Changing a Minibinder Against a Bacterial Pyrophosphohydrolase

The target is a bacterial guanosine-3',5'-bis(diphosphate) 3'-pyrophosphohydrolase, or possibly one domain of it: MADSINFEILIMKTPTLADAIELATKAHAGQTDQSGADYIGHPLRMAAAVDGEDAKIVAVLHDTIEDTFVTEEYLREAGYPEHIVAAVLALTKRPDEEGSDEGYARFVERASQNPLARQVKLADLHDNMDLTRISNPKKKDFKRMKRYQRALDFLSNIA

The starting binder has 63 residues: QPLSRREEIIRAAQRFYRSFLRIIREESSSSSSSSSSSEEAAEDEEDARELIKAVISQYLAAQ

Predicted structure:
């Protein structure tokens, strides 16, 4: 028998950073990064690198819509406020932003228009550009680093 | 020891650069007839040097 949802549960609380970490850990379970380590390490390092609970929550969730079962509606139903959901969406590539360097540049420019997403994207680029975690570089890694450096230069110059 | 993180970054950047130079040279060898192939390799090598310099600067400045 399915239990009805308690009204107090539905109105109870805005998720905390701990709640976001739990969600992202479950959502990214079984995924690996470029080095073969568990993917969750990337968002957790980003959360440590940004300031403020909102930025940490967005950092933890920044790839959940792009790479997992999580949707914008899922986040809203879980109680995340609209400014968090908007920032995560700003960090989610659209179909016309994929498949080219020009598309990625449009993505980065769009994300930069949301101040919370901009801070998180800077942390994202710094973490992805950590060459100590690339032990056997291939041509795709170099191309990816060039793309990331251009994005970092752009974001560093719009302040 | 803080020097170990800085040295790790520099060593990783050097490793990355050497790996990319190897790739460029292998691709240049397989494209044996074209002067534009030599120009592309030289351009890629210059791009690699500028990228590595930028990455090292970003990491060391951030710390």
């Amino acid at each position: 028998m399915a239990d009805s949802i308690n009204f107090e549960i539905l109105i109870m609380k805005t998720p905390t950073l701990a709640d976001a970490i739990e969600l992202a850990t479950k959502a990214h379970a079984g995924q690996t990064d470029q080095s073969g380590a568990d993917y969750i390490g990337h968002p957790l390092r980003m959360a440590a690198a940004v300031d403020g609970e909102d930025a940490k929550i967005v950092a933890v969730l920044h790839d959940t819509i792009e790479d997992t079962f999580v949707t914008e509606e899922y986040l809203r139903e879980a109680g995340y406020p609209e400014h968090i959901v908007a920032a995560v969406l700003a960090l989610t590539k659209r179909p016309d932003e994929e498949g080219s360097d020009e598309g990625y540049a449009r993505f980065v420019e769009r994300a930069s228009q949301n101040p919370l997403a901009r801070q998180v994207k800077l942390a994202d680029l710094h973490d992805n550009m950590d060459l100590t975690r690339i032990s056997n570089p291939k041509k795709k890694d170099f191309k990816r680093m060039k793309r990331y450096q251009r994005a970092l230069d752009f974001l560093s110059n719009i302040a | 020891q803080p020097l170990s993180r800085r040295e790790e970054i520099i060593r990783a950047a050097q490793r990355f650069y050497r790996s990319f130079l190897r790739i460029i040279r292998e691709e240049s060898s397989s494209s044996s007839s074209s002067s534009s192939s030599s120009e592309e390799a030289a351009e890629d090598e210059e791009d690699a040097r500028e990228l590595i310099k930028a990455v090292i600067s970003q990491y060391l400045a951030a710390q």

The site runs from the target's His126 to Leu152. A loop presents Leu131, Thr132, Ile134 and Pro137, and the following helix presents Phe142, Met145 and Gln149, with Asp130, Lys138, Lys139 and Lys146 supplying charge. The binder meets this surface with two helices.

All structures and binding effects here are predicted by computation, not measured. Each step alters the baseline, meaning the best design so far, and changes carry forward only if they improve on it.

1. Would I9L, A13I and A48R together disrupt binding to the target? Yes, predicted binding suffers. In the baseline, the binder's Ile9 and Ala13 graze the target's Thr132 and Leu131, while Ala48, on the second helix, rests against the target's Phe142. Larger side chains at 13 and 48 may crowd these spots, but the variant cannot be placed reliably, and no single change can be blamed.

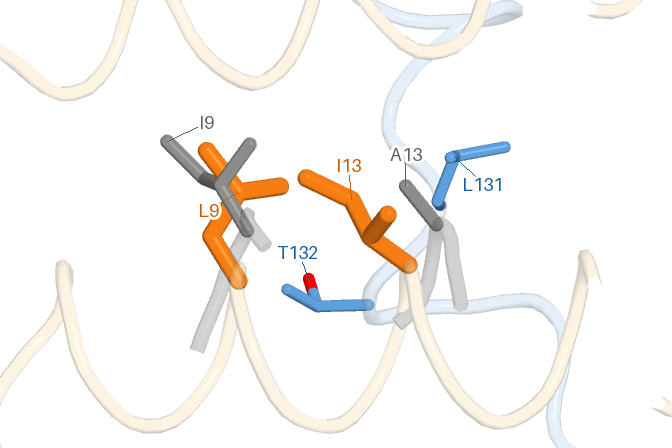
I9L and A13I are shown near the target's Leu131 and Thr132, with old side chains gray, new ones orange and target residues blue. Here and below, any dashes link polar atoms that lie close in one sampled model; the text follows the consensus of the predictions, so the two can differ.

2. Should the variant with E8D, F20R and L51A be considered a downgrade? Yes, a large one is predicted. The binder's Glu8 only brushes the target's Thr132, but Phe20 lies against its Lys139 and Phe142, and Leu51 against its Phe142, Met145, Lys146 and Gln149. The variant's position is uncertain. Giving up hydrophobic side chains on both sides of Phe142 is a plausible cause.

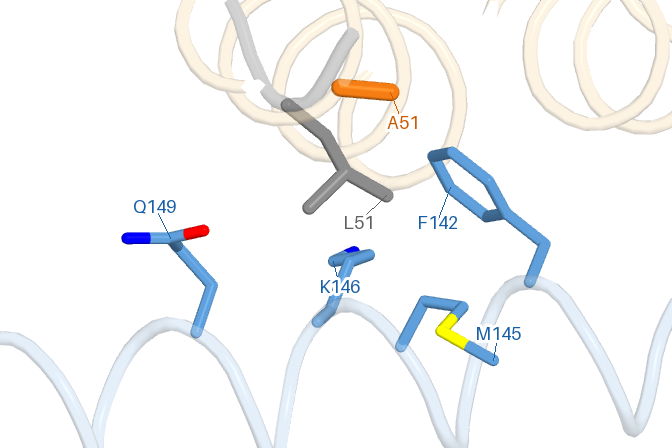
L51A is laid onto the earlier design's pose beside the target's Phe142, Met145, Lys146 and Gln149.

3. Does A48L reduce the binder's predicted affinity? No, it seems steady. Leucine touches the target's Phe142 just as alanine does. Elsewhere, the binder's Phe20 gains the target's Pro137, Lys138 and Asp141, while its Phe16 loses Ile134. There appears to be room for more hydrocarbon at 48, but Ala48 stays in the baseline.

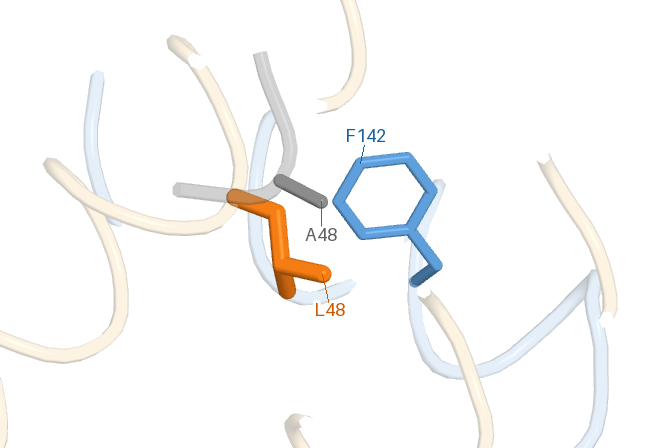
A48L is shown beside the target's Phe142.

4. Does A54S undermine what the baseline already does well? No, it is predicted to keep pace. The binder's Ala54 sits against the target's Gln149, which serine only skims. That small contact seems to matter little, and the change is not kept.

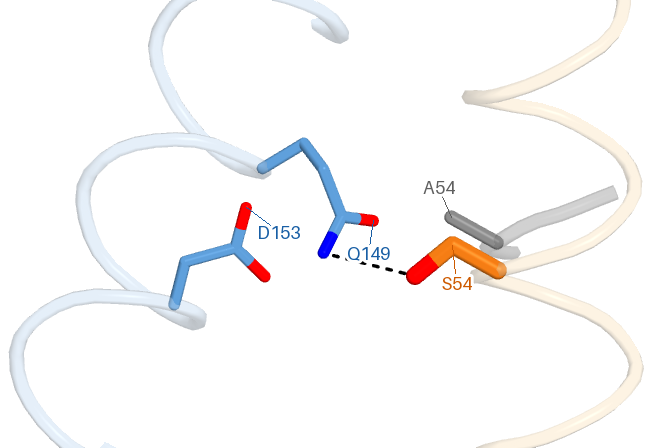
A54S is shown with the target's Gln149 and Asp153.

5. Would A13E, R15M and F20L disrupt binding? Yes, the model expects weaker binding, and it finds no dependable arrangement. Methionine cannot make the side-chain hydrogen bond that the binder's Arg15 offers the backbone of the target's Ile134. Glutamate at 13 brings charge near the target's Leu131, and leucine reshapes the side chain facing its Phe142. Any of these could contribute.

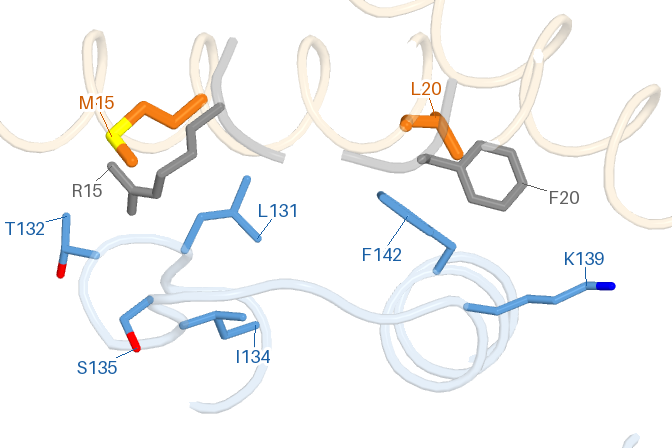
F20L and R15M are shown with the target's Leu131, Thr132, Ile134, Ser135, Lys139 and Phe142.

6. Is S32G a downgrade from the baseline? No, it is predicted to be a lateral move. Position 32 lies in the loop joining the binder's helices, and neither residue keeps hold of the target, so the indifference is unsurprising. Serine stays.

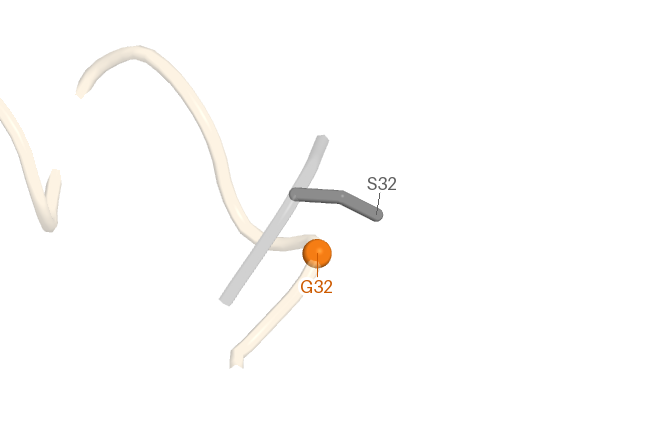
S32G is shown with no target residue close enough to draw.

7. Do F20H, I23Y and L51K reduce predicted affinity? Yes, it seems to fall sharply, and the variant has no trustworthy placement. The binder's Ile23 normally lies along the target's Lys138 and Lys139, and tyrosine is bulkier. Lysine at 51 would put a positive charge against the target's hydrophobic Phe142 and Met145, close to its positive Lys146. That looks costly, though the loss belongs to the whole trio.

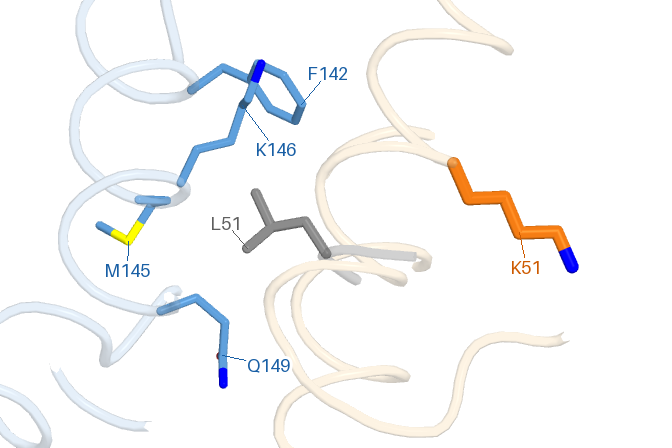
L51K is laid onto the earlier design's pose among the target's Phe142, Met145, Lys146 and Gln149.

8. Do F20R, R22M and A54Q undermine the baseline's strengths? Yes, the prediction is poorer, with no settled geometry. The binder's Arg22 has no lasting target contact to lose, and glutamine at 54 needs more room beside the target's Gln149. Arginine at 20 appears in a losing combination again, perhaps because its charge is unwelcome near the target's Lys139.

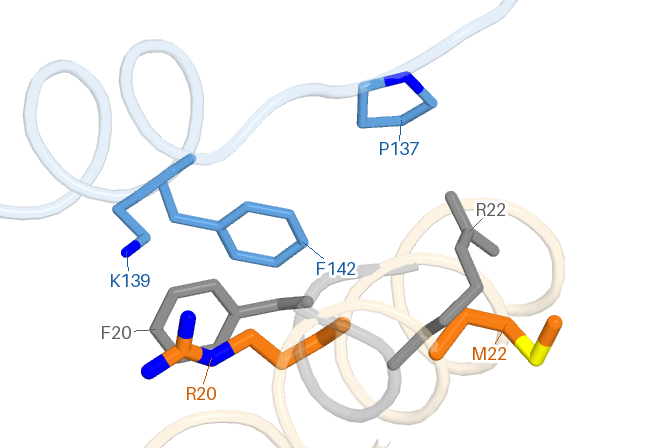
F20R and R22M are shown with the target's Pro137, Lys139 and Phe142.

9. Would R15P, D47N and A54R disrupt binding? Yes, predicted binding is weaker, and the new contacts cannot be read with confidence. Proline gives up Arg15's hydrogen bond to the target's Ile134 and tends to break helices. Asparagine cannot keep Asp47's salt bridge to the target's Lys146, and arginine adds bulk beside its Gln149. Each is a possible cause.

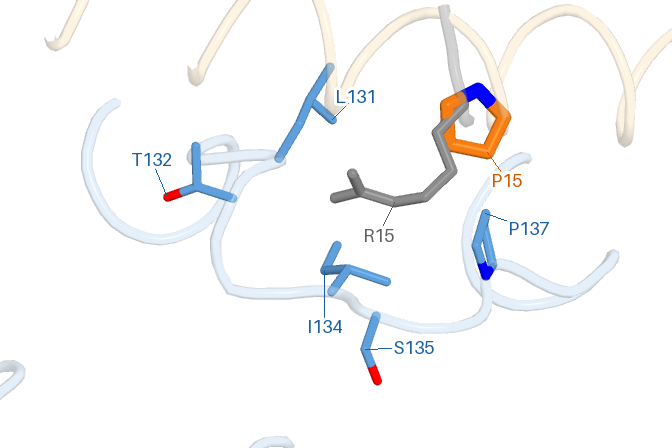
R15P is shown with the target's Leu131, Thr132, Ile134, Ser135 and Pro137.

10. Should F20H count as a downgrade? No, the prediction is essentially level. Histidine keeps the contact with the target's Phe142 and lets go of Lys139, so a smaller, more polar ring is tolerated, though not adopted. This suggests that the loss in step 7 owes more to I23Y or L51K.

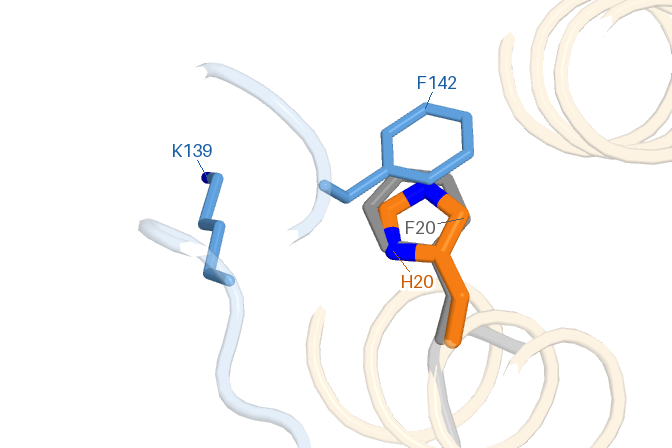
F20H is shown beside the target's Lys139 and Phe142.

11. Does A12R reduce predicted affinity? Yes, it seems to decrease. The binder's Ala12 nestles against the target's Leu131 and Thr132, whereas the arginine variant finds no reliable seat. This change comes alone, so it bears the blame. Probably a long, charged side chain cannot fit where the first helix runs so close to the target's loop.

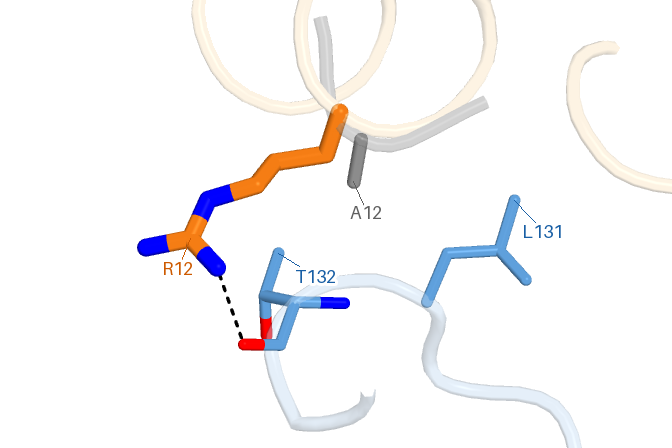
A12R is shown beside the target's Leu131 and Thr132.

12. Do E8F, E27D and Q58K undermine what the baseline does well? Yes, they are predicted to, and they leave the complex poorly defined. Phenylalanine adds a large ring near the target's Thr132. Aspartate may be too short to keep Glu27's salt bridge with the target's Lys139, and lysine brings charge to where Gln58 meets its Leu152. Their effects cannot be separated.

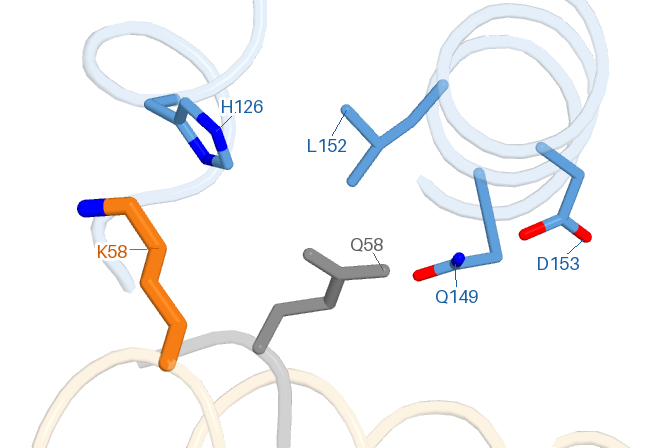
Q58K is shown with the target's His126, Gln149, Leu152 and Asp153.

13. Would V55L disrupt binding? No, predicted binding looks undisturbed. Valine and leucine both lean on the target's Leu131, so one aliphatic side chain seems to serve as well as the other. Val55 remains.

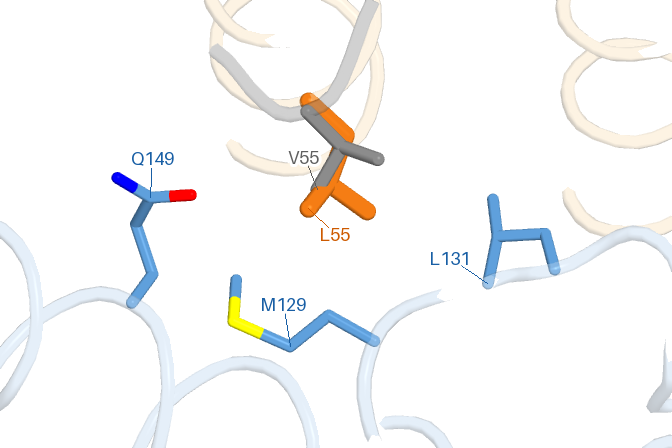
V55L is shown with the target's Met129, Leu131 and Gln149.

14. Is F20I a downgrade from the baseline? No, it is a large predicted upgrade and becomes the new baseline. Isoleucine keeps the target's Phe142 and drops Lys139, but so does histidine, so those contacts do not explain the gain. Other residues shift too: the binder's Phe16 leaves Phe142, its Asp44 now touches Phe142 and forms a salt bridge with the target's Lys146, and its Gln58 hydrogen-bonds to the target's Gln149. Perhaps this compact, branched side chain lets the second helix settle better.

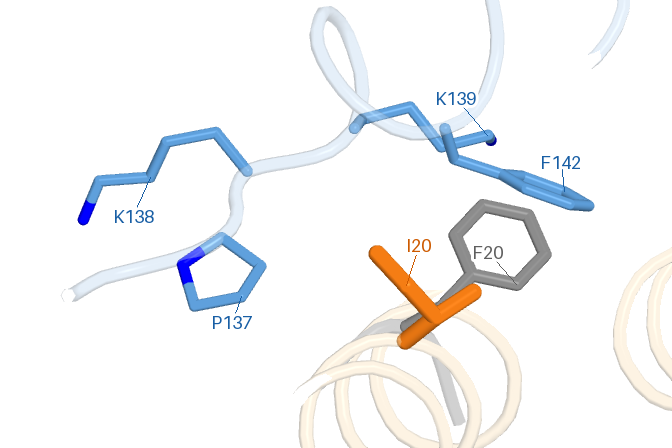
F20I is shown with the target's Pro137, Lys138, Lys139 and Phe142.

15. Does L51F reduce predicted affinity? Yes, it seems to drop steeply. Phenylalanine retains leucine's contacts with the target's Phe142, Met145 and Gln149 and adds Met129, while the binder's Phe16 regains Phe142. However, its Asp44 loses both Phe142 and the Lys146 salt bridge, and its Ala54 loses Gln149. The ring may be prying the second helix out of place, so being hydrophobic appears insufficient here.

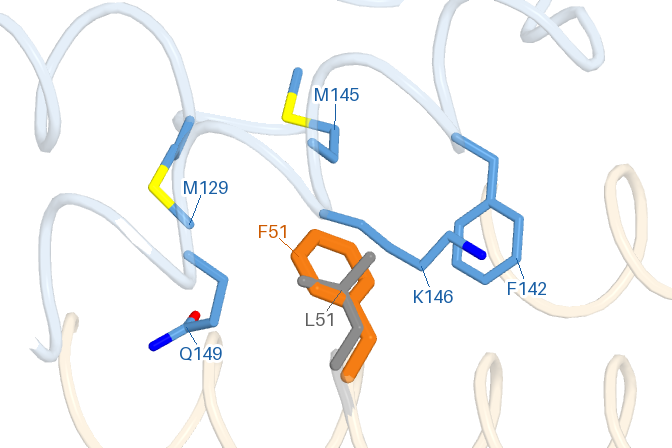
L51F is shown among the target's Met129, Phe142, Met145, Lys146 and Gln149.

16. Do A12L, I23F and D44S undermine the baseline's strengths? Yes, severely in the prediction, with no convincing placement. Leucine enlarges the side chain facing the target's Leu131 and Thr132, and phenylalanine the one facing its Lys138 and Lys139. Serine forfeits Asp44's salt bridge to its Lys146. Crowding at 12 would agree with step 11, but is not isolated here.

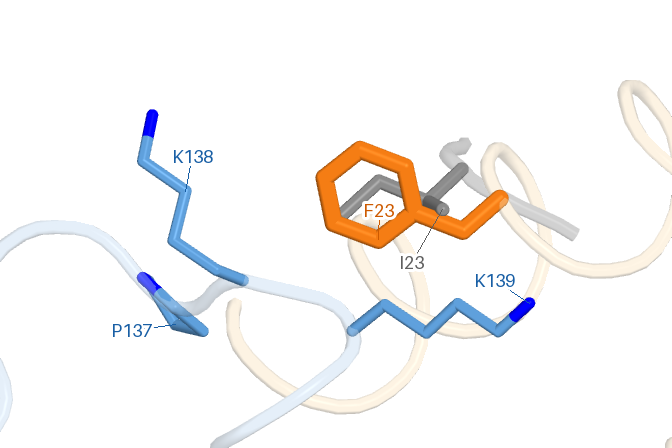
I23F is shown beside the target's Pro137, Lys138 and Lys139.

17. Would A48L, V55I and Q58N disrupt binding? No, they enhance predicted binding, and all three enter the baseline. Leu48 still meets the target's Phe142, Ile55 reaches its Met129 as well as Leu131, and Asn58 preserves the Gln149 hydrogen bond and the Leu152 contact. The binder's Ile20 gains the target's Pro137 and Lys138, and its Leu51 gains Lys146, while Phe16 loses Ile134 and Asp44 loses its salt bridge. Fuller hydrophobic packing may be responsible, but no one change earns the credit; A48L alone is neutral on the starting design.

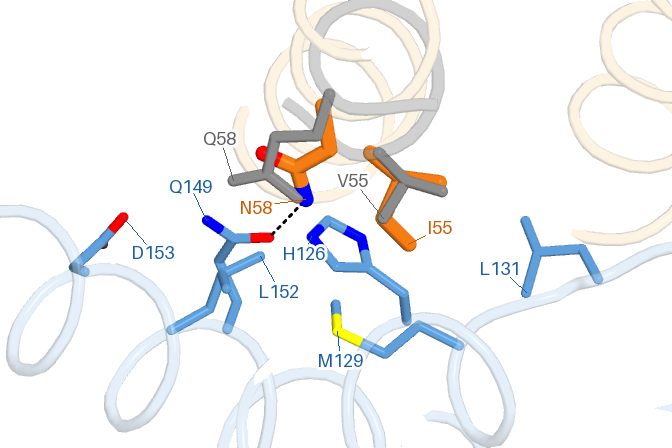
Q58N and V55I are shown with the target's His126, Met129, Leu131, Gln149, Leu152 and Asp153.

The best design carries F20I, A48L, V55I and Q58N, and is predicted to bind far better than the start, with a confidently modelled interface: QPLSRREEIIRAAQRFYRSILRIIREESSSSSSSSSSSEEAAEDEEDLRELIKAIISNYLAAQ

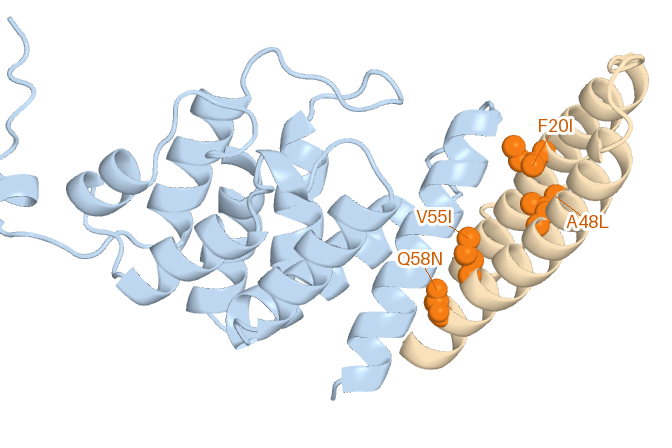
The whole final complex is shown with the target pale blue, the binder pale orange and the side chains that differ from the start as orange spheres.

What does this target want from a binder? The predictions favor well-fitted aliphatic side chains around its Phe142: isoleucine at binder position 20, leucine at 51, and leucine or alanine at 48. They favor a small residue at 12 and an aliphatic one at 55 against the target's Leu131, which the binder's Phe16 also covers along with Pro137 and Met145.

Around this core, the favored design keeps Ile23 along the target's Lys138 and Lys139 and pairs the binder's Arg5, Glu27 and Asp47 with the target's Asp130, Lys139 and Lys146. Its Arg15 hydrogen-bonds to the Ile134 backbone and its Asn58 to Gln149, though none of these contacts is tested alone.

The predictions argue most directly against arginine at 12 and phenylalanine at 51. More tentatively, since these appear only in combinations, they disfavor positive charge at 20, 48 or 51, alanine at 51, aromatic rings at 23, long side chains at 54 and the loss of Arg15.